The target is an acyl carrier protein from an unclassified member of Candidatus Omnitrophota: MAAIKTENLEKELRSLIAEIIEVEEEKITLDASFVEDLGMDSMMALEILAAIEKKYKLRVPEEHLTKITNLKQVLNTTKEFLGKK

The starting binder is a nanobody of 125 residues: QVQLVESGGGSVQAGGSLRLSCAASGKLSYIETYGWFRQAPGKEREGVAALRASSGGTYYADSVKGRFTVSLDNAKNTVYLQMNSLKPEDTALYYCAALGFGKDSSGEDYLKFYWGQGTQVTVSA

Predicted complex (target, then binder):
């Protein structure tokens, strides 16, 4: 079983999110608001969720779905549930 | 709040078609996106299709592009998933979802999901 390192995970998530929101990766800082700063809508948020769950073969519990709002929150949420496979 | 009730599931042979419905009720004015997810036994949940409520823009997972179509009847507040050319791999419990953003007490955005109970689709070879 391959382990995903934090540095690789952050880079992978930034690239995935940049593709879906259609912004340059450099604009996706840890604290940049996807909605207010980057123009994400809820369909893009759904796409990001679906892509993350598919890519990492995990399920984000409902109480954590609210956290698809900046890269830091997505990264922390993904790390939390990656170890529970 | 928002309630979602799915219907239209059933059993069909490979190559067949089914149309799922999701009747939405409650406070729908802040819902921005409707979506369909599915989960097969022993597998992770998969996003299938989504539709922007205001513009009609759509998203489809690669595994269903060209075979599935999502649509919305605003008069009935009902979201549909037309499933054509069904394969055994499409067998799953299908969930309707409705999504919008809210603000928490700190002023930060949060994503609110509403889910239905699911409707079973079974595709036999």

Residues are numbered sequentially along each chain, not by an antibody scheme. The site is largely helical and mixes hydrophobic side chains, such as target Val35, Met43, Leu46 and Leu65, with acidic ones, such as target Glu36, Asp41, Glu47 and Glu62. The nanobody meets it with all three CDR loops and part of its framework. Every structure and outcome here reflects how a prediction model sees the interface, and none comes from the laboratory. Each mutant is made from, and compared with, the best design so far, and all mutations are in the binder.

The first mutation is Gly35→Gln in CDR1, where the glycine just grazes target Leu46. The modelled interface deteriorates sharply. No reliable pose emerges, perhaps because there is too little room for a long polar side chain.

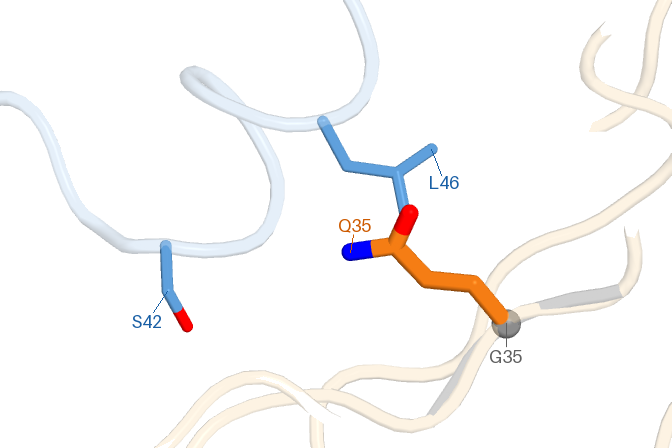
Gly35→Gln laid onto the earlier pose near target Ser42 and Leu46, with the old residue in gray, the new in orange and target residues in blue. Dashes in these pictures mark polar contacts in a single prediction; the discussion ignores those that don't recur across predictions.

Gly107→Asn and Leu111→Trp come together in CDR3. The glycine brushes target Glu36, while the leucine packs against target Ala45, Thr66 and Ile68. The pair is strongly disfavored by the calculation, which cannot place the binder with confidence. Tryptophan may be too bulky, or the loop may need glycine's flexibility.

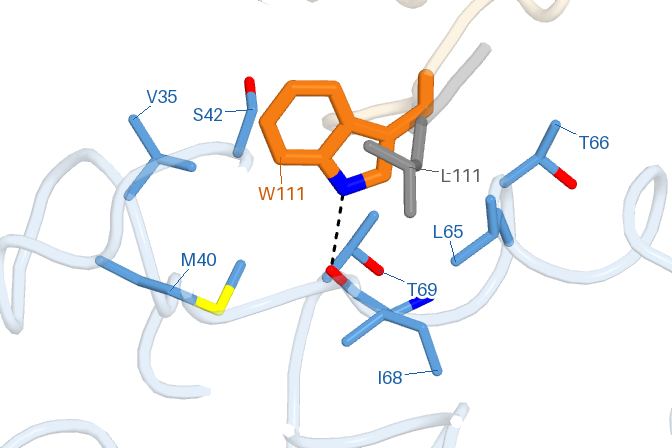
Leu111→Trp among target residues including Val35, Leu65, Thr66 and Ile68.

Another mutant combines Leu111→Thr with Tyr59→Leu, replacing a CDR2 ring that rests on target Met43 and Glu47. The predicted effect is strongly negative, and the pose becomes uncertain. Both side chains shrink, so lost packing at either position could be responsible.

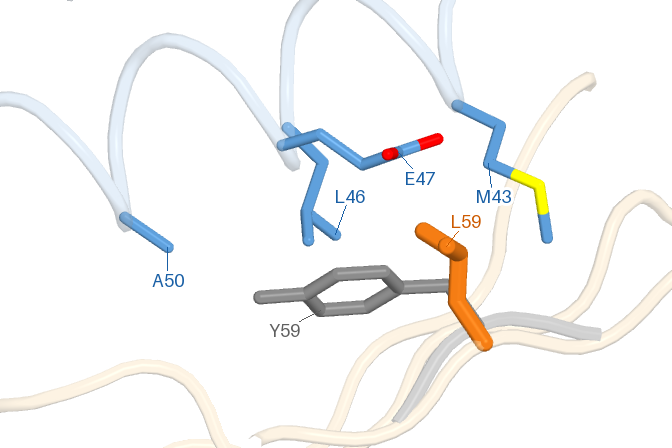
Tyr59→Leu laid onto the earlier pose beside target Met43, Leu46, Glu47 and Ala50.

Tyr59→Phe removes only the hydroxyl from that same ring. This mutation is predicted to destabilize the complex, again without a dependable pose. The hydroxyl appears useful, although the contacts show no hydrogen bond to the target that would explain why.

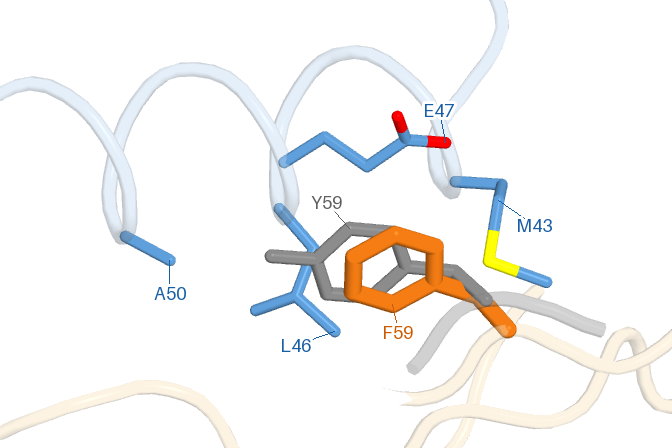
Tyr59→Phe with target Met43, Leu46, Glu47 and Ala50.

Leu51→Arg alters a CDR2 residue that makes only glancing contact with target Met43. The modelled interface improves, and the mutation is carried forward. Arginine touches the methionine just as lightly, while binder Tyr59 gains packing on target Leu46. Any benefit is probably indirect.

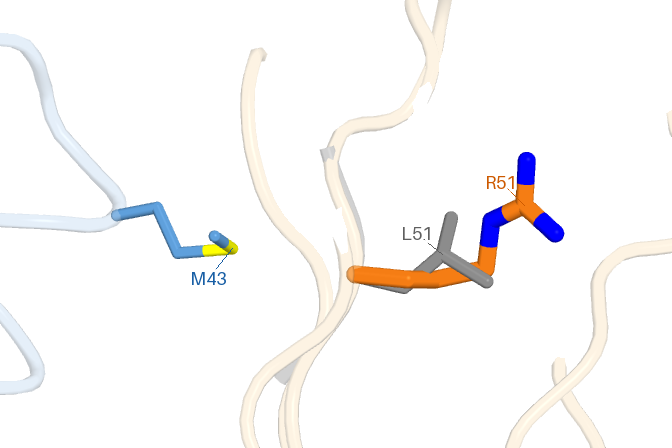
Leu51→Arg near target Met43.

Asp109→Pro and Phe113→Ile both lie in CDR3. The aspartate packs on target Val35, close to the like charge of target Glu36, and the phenylalanine covers target Leu49 and Leu65. The calculation strongly favors the pair, and both are kept. Proline packs on both Val35 and Glu36, whereas isoleucine only skims target Glu62 and Leu65. In the framework, binder Phe37 and Arg45 now reach Glu62, and Arg45 gives up its salt bridge to target Glu53. Relieving charge repulsion and stiffening the loop are plausible benefits, but neither mutation is tested alone.

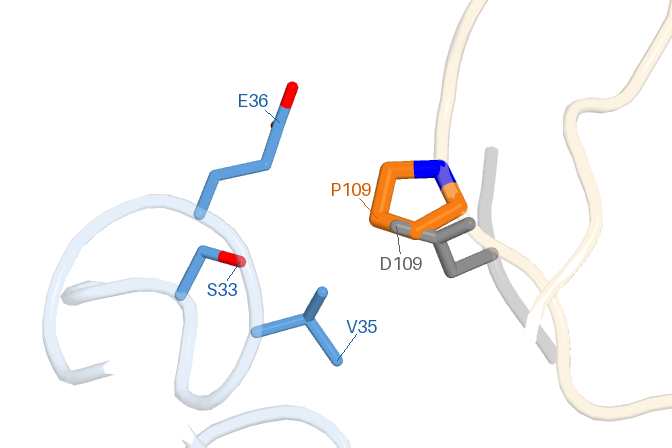
Asp109→Pro beside target Ser33, Val35 and Glu36.

Ala50→Asn changes a small CDR2 residue that now packs on target Met43. The predicted effect is large and negative, leaving no credible pose. A larger, polar amide probably fits poorly against this hydrophobic surface.

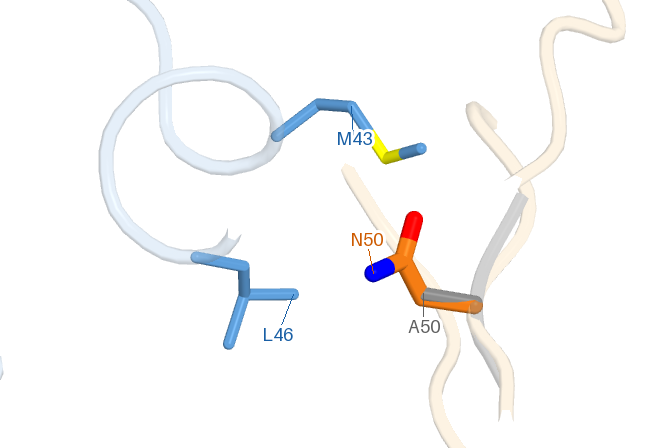
Binder Ala50→Asn laid onto the earlier pose near target Met43 and Leu46.

Tyr59→Asp is paired with Pro109→Gly. By this point the tyrosine rests on target Ala50, and the proline lies against target Val35 and Glu36. The mutant is heavily disfavored, and its placement is unreliable. It trades a ring for a negative charge near an acidic surface and also loosens CDR3, either of which could be costly.

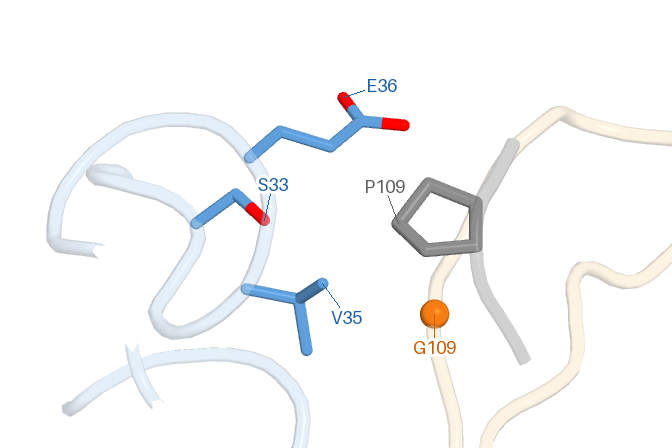
Pro109→Gly with target Ser33, Val35 and Glu36.

Leu111→Val shortens a side chain that now packs on target Leu65. The modelled interface deteriorates. Valine keeps that contact and adds target Ser42, but binder Leu99 loses its packing on target Leu46, binder Glu32 its packing on Ser42, and binder Lys103 its salt bridge to target Glu36. Leucine's length may help seat the surrounding loops.

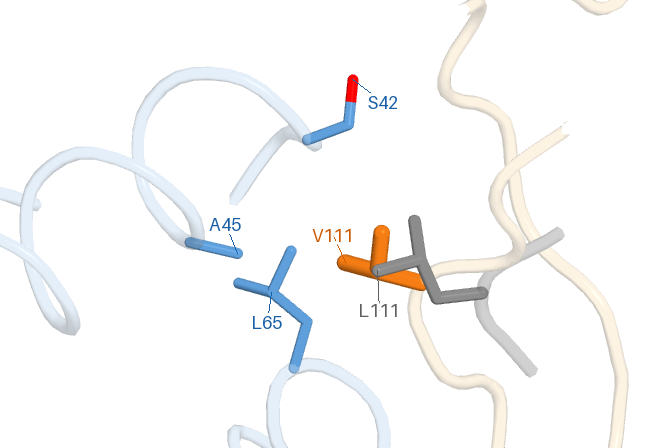
Leu111→Val among target Ser42, Ala45 and Leu65.

Thr33→Ser removes a methyl group in CDR1. The threonine hydrogen-bonds to target Ser42 and the backbone of target Met43, and also packs on that methionine. The mutation is predicted to destabilize the complex greatly. Serine retains the bond to Ser42 but loses its hold on Met43, suggesting that the methyl both supplies packing and orients the hydroxyl.

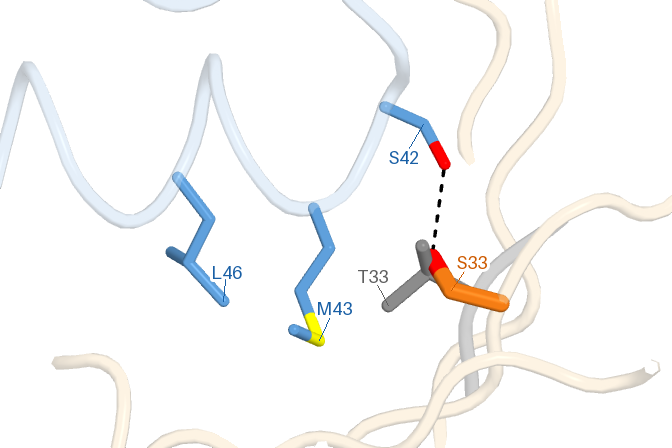
Thr33→Ser with target Ser42, Met43 and Leu46.

Tyr30→Ser, at a CDR1 position with no consistent target contact, accompanies Arg51→Leu, which reverses the earlier mutation at the fringe of target Met43. The predicted effect is neutral, and the best design so far is retained. Neither position changes its contacts. Unless the two effects cancel, Arg51 matters less here than its earlier gain suggested.

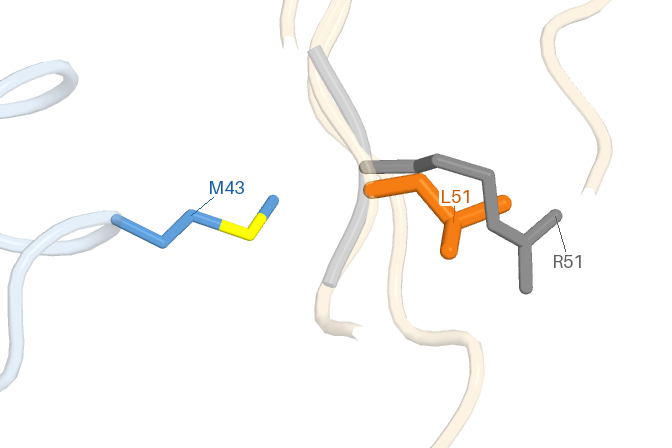
Arg51→Leu near target Met43.

Tyr59→Asp returns with Gly107→Ala, altering the ring on target Ala50 and the glycine that brushes target Glu36. The modelled interface deteriorates severely, and no convincing pose is found. The shared aspartate is a natural suspect, since every replacement of Tyr59 has fared poorly, but alanine may also constrain the loop.

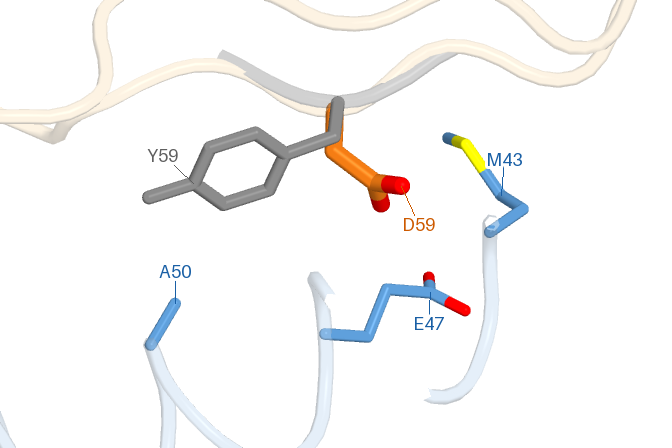
Tyr59→Asp laid onto the earlier pose beside target Met43, Glu47 and Ala50.

Leu111→Pro and Ile113→Arg replace the CDR3 residues that respectively pack on target Leu65 and skim target Glu62 and Leu65. The calculation strongly disfavors this mutant and gives no trustworthy pose. Proline may distort the backbone, or arginine may bring charge too near the hydrophobic Leu65.

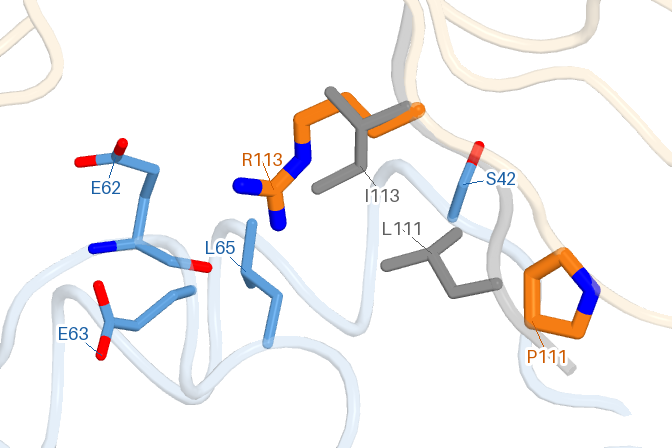
Leu111→Pro and Ile113→Arg laid onto the earlier pose near target Ser42, Glu62, Glu63 and Leu65.

Glu32→Ile changes a CDR1 residue that sits near the like charge of target Asp41, packs on target Ser42, and hydrogen-bonds to that serine's side chain and backbone. The predicted effect is strongly negative, with the pose left unresolved. Isoleucine cannot make those side-chain hydrogen bonds, which seem to outweigh the repulsion.

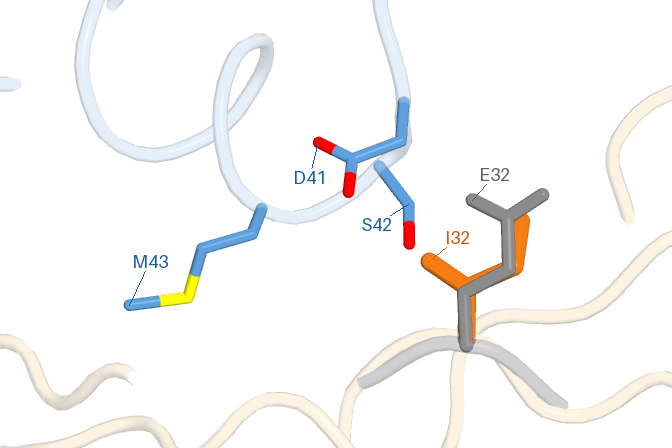
Glu32→Ile laid onto the earlier pose with target Asp41, Ser42 and Met43.

Glu32→Tyr offers a hydroxyl in place of the same carboxylate at target Ser42. It is predicted to destabilize the complex substantially, and the placement is again uncertain. A hydroxyl on a bulky ring probably cannot reproduce glutamate's bonding geometry.

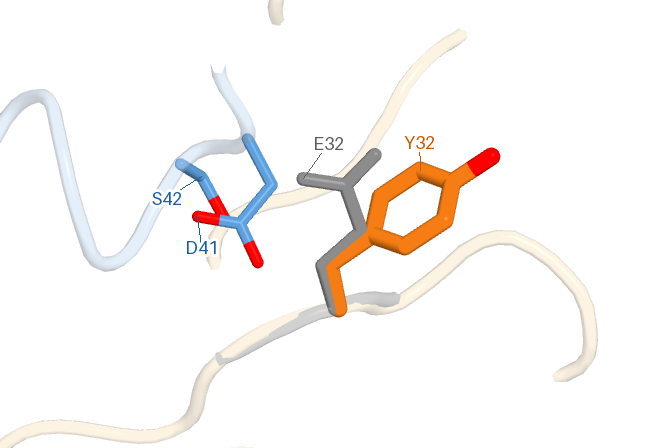
Glu32→Tyr laid onto the earlier pose beside target Asp41 and Ser42.

Arg52→Tyr comes with Pro109→Val. The CDR2 arginine forms a salt bridge with target Asp41 and packs on target Met43, while the proline rests on target Val35 and Glu36. The pair is disfavored by the calculation. The pose shifts, with valine moving to target Ile68 and Thr69, and tyrosine offering Asp41 a hydrogen bond in place of the salt bridge. Binder Thr33 also loses its bond to the Met43 backbone. The new contacts apparently do not repay these losses, though the blame cannot be assigned to one mutation.

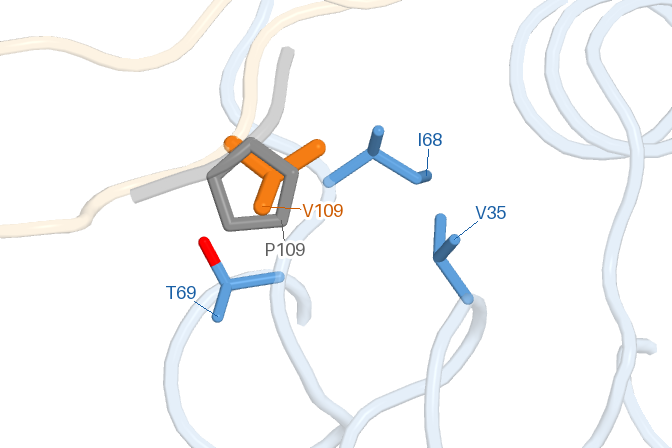
Pro109→Val near target Val35, Ile68 and Thr69, with the old binder laid onto the new pose.

Gly100→Ile adds bulk to a CDR3 position in faint contact with target Ser42. The modelled interface deteriorates. Isoleucine makes no closer contact, and the small changes nearby do not explain the result. A branched residue may strain the loop.

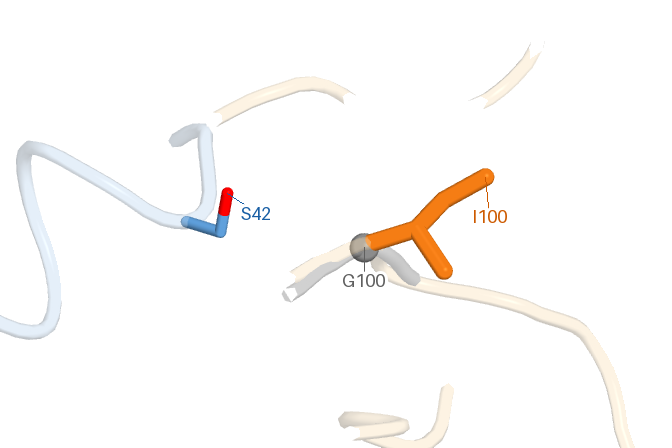
Gly100→Ile beside target Ser42.

Gly57→Arg in CDR2 is combined with Phe101→Tyr in CDR3. The glycine scarcely reaches target Met43, whereas the phenylalanine packs on target Val35, Met40, Asp41 and Ser42. The predicted effect is positive, and both mutations are kept. Tyrosine preserves the ring's contacts. Arginine forms salt bridges with target Glu22 and Glu47, hydrogen-bonds to the backbone of target Ile20, and packs on target Met43 and Met44. Its long, positively charged side chain suits methionines bordered by acids and may explain the gain, although no mutant isolates it.

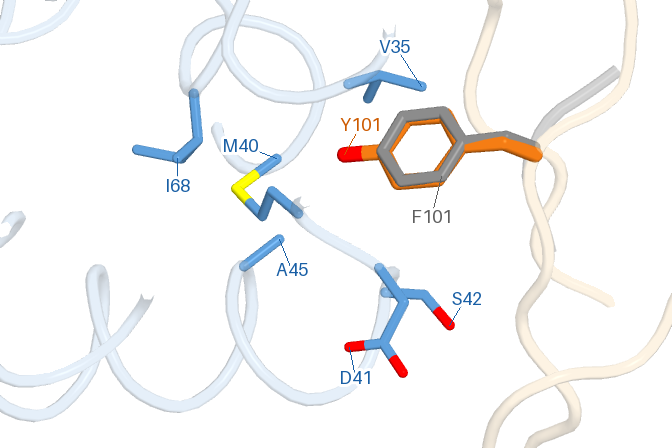
Phe101→Tyr among target residues including Val35, Met40, Asp41 and Ser42.

This mutant is the best design overall, with a confidently modelled interface that the calculation strongly favors over the start. It carries Leu51→Arg, Gly57→Arg, Phe101→Tyr, Asp109→Pro and Phe113→Ile.

Its sequence is: QVQLVESGGGSVQAGGSLRLSCAASGKLSYIETYGWFRQAPGKEREGVAARRASSGRTYYADSVKGRFTVSLDNAKNTVYLQMNSLKPEDTALYYCAALGYGKDSSGEPYLKIYWGQGTQVTVSA

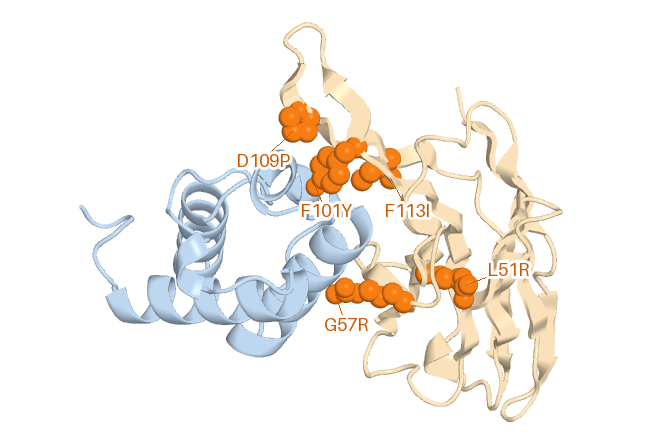
The whole final complex, with the target in pale blue, the binder in pale orange and side chains that differ from the start as orange spheres.

The predictions favor a binder anchored on target Ser42 and Met43 by the hydrogen bonds of binder Glu32 and Thr33, with the threonine's methyl intact. Around this center they favor close packing: a small nonpolar residue at binder position 50, tyrosine at 59, an aromatic ring at 101 and leucine at 111. The best model meets the target's acids with arginines, pairing binder Arg52 with Asp41, binder Arg57 with Glu22 and Glu47, and binder Arg45 with Glu62. It also places proline rather than an acid at binder position 109, beside target Glu36. The evidence for positions 52, 57, 101 and 109 rests on paired mutations and is less certain, and Arg45 is never varied. The calculations argue against adding bulk at binder Gly35, Ala50 or Gly100, trimming Thr33, Tyr59 or Leu111, and sacrificing the hydrogen bonds of Glu32 merely to remove a like charge.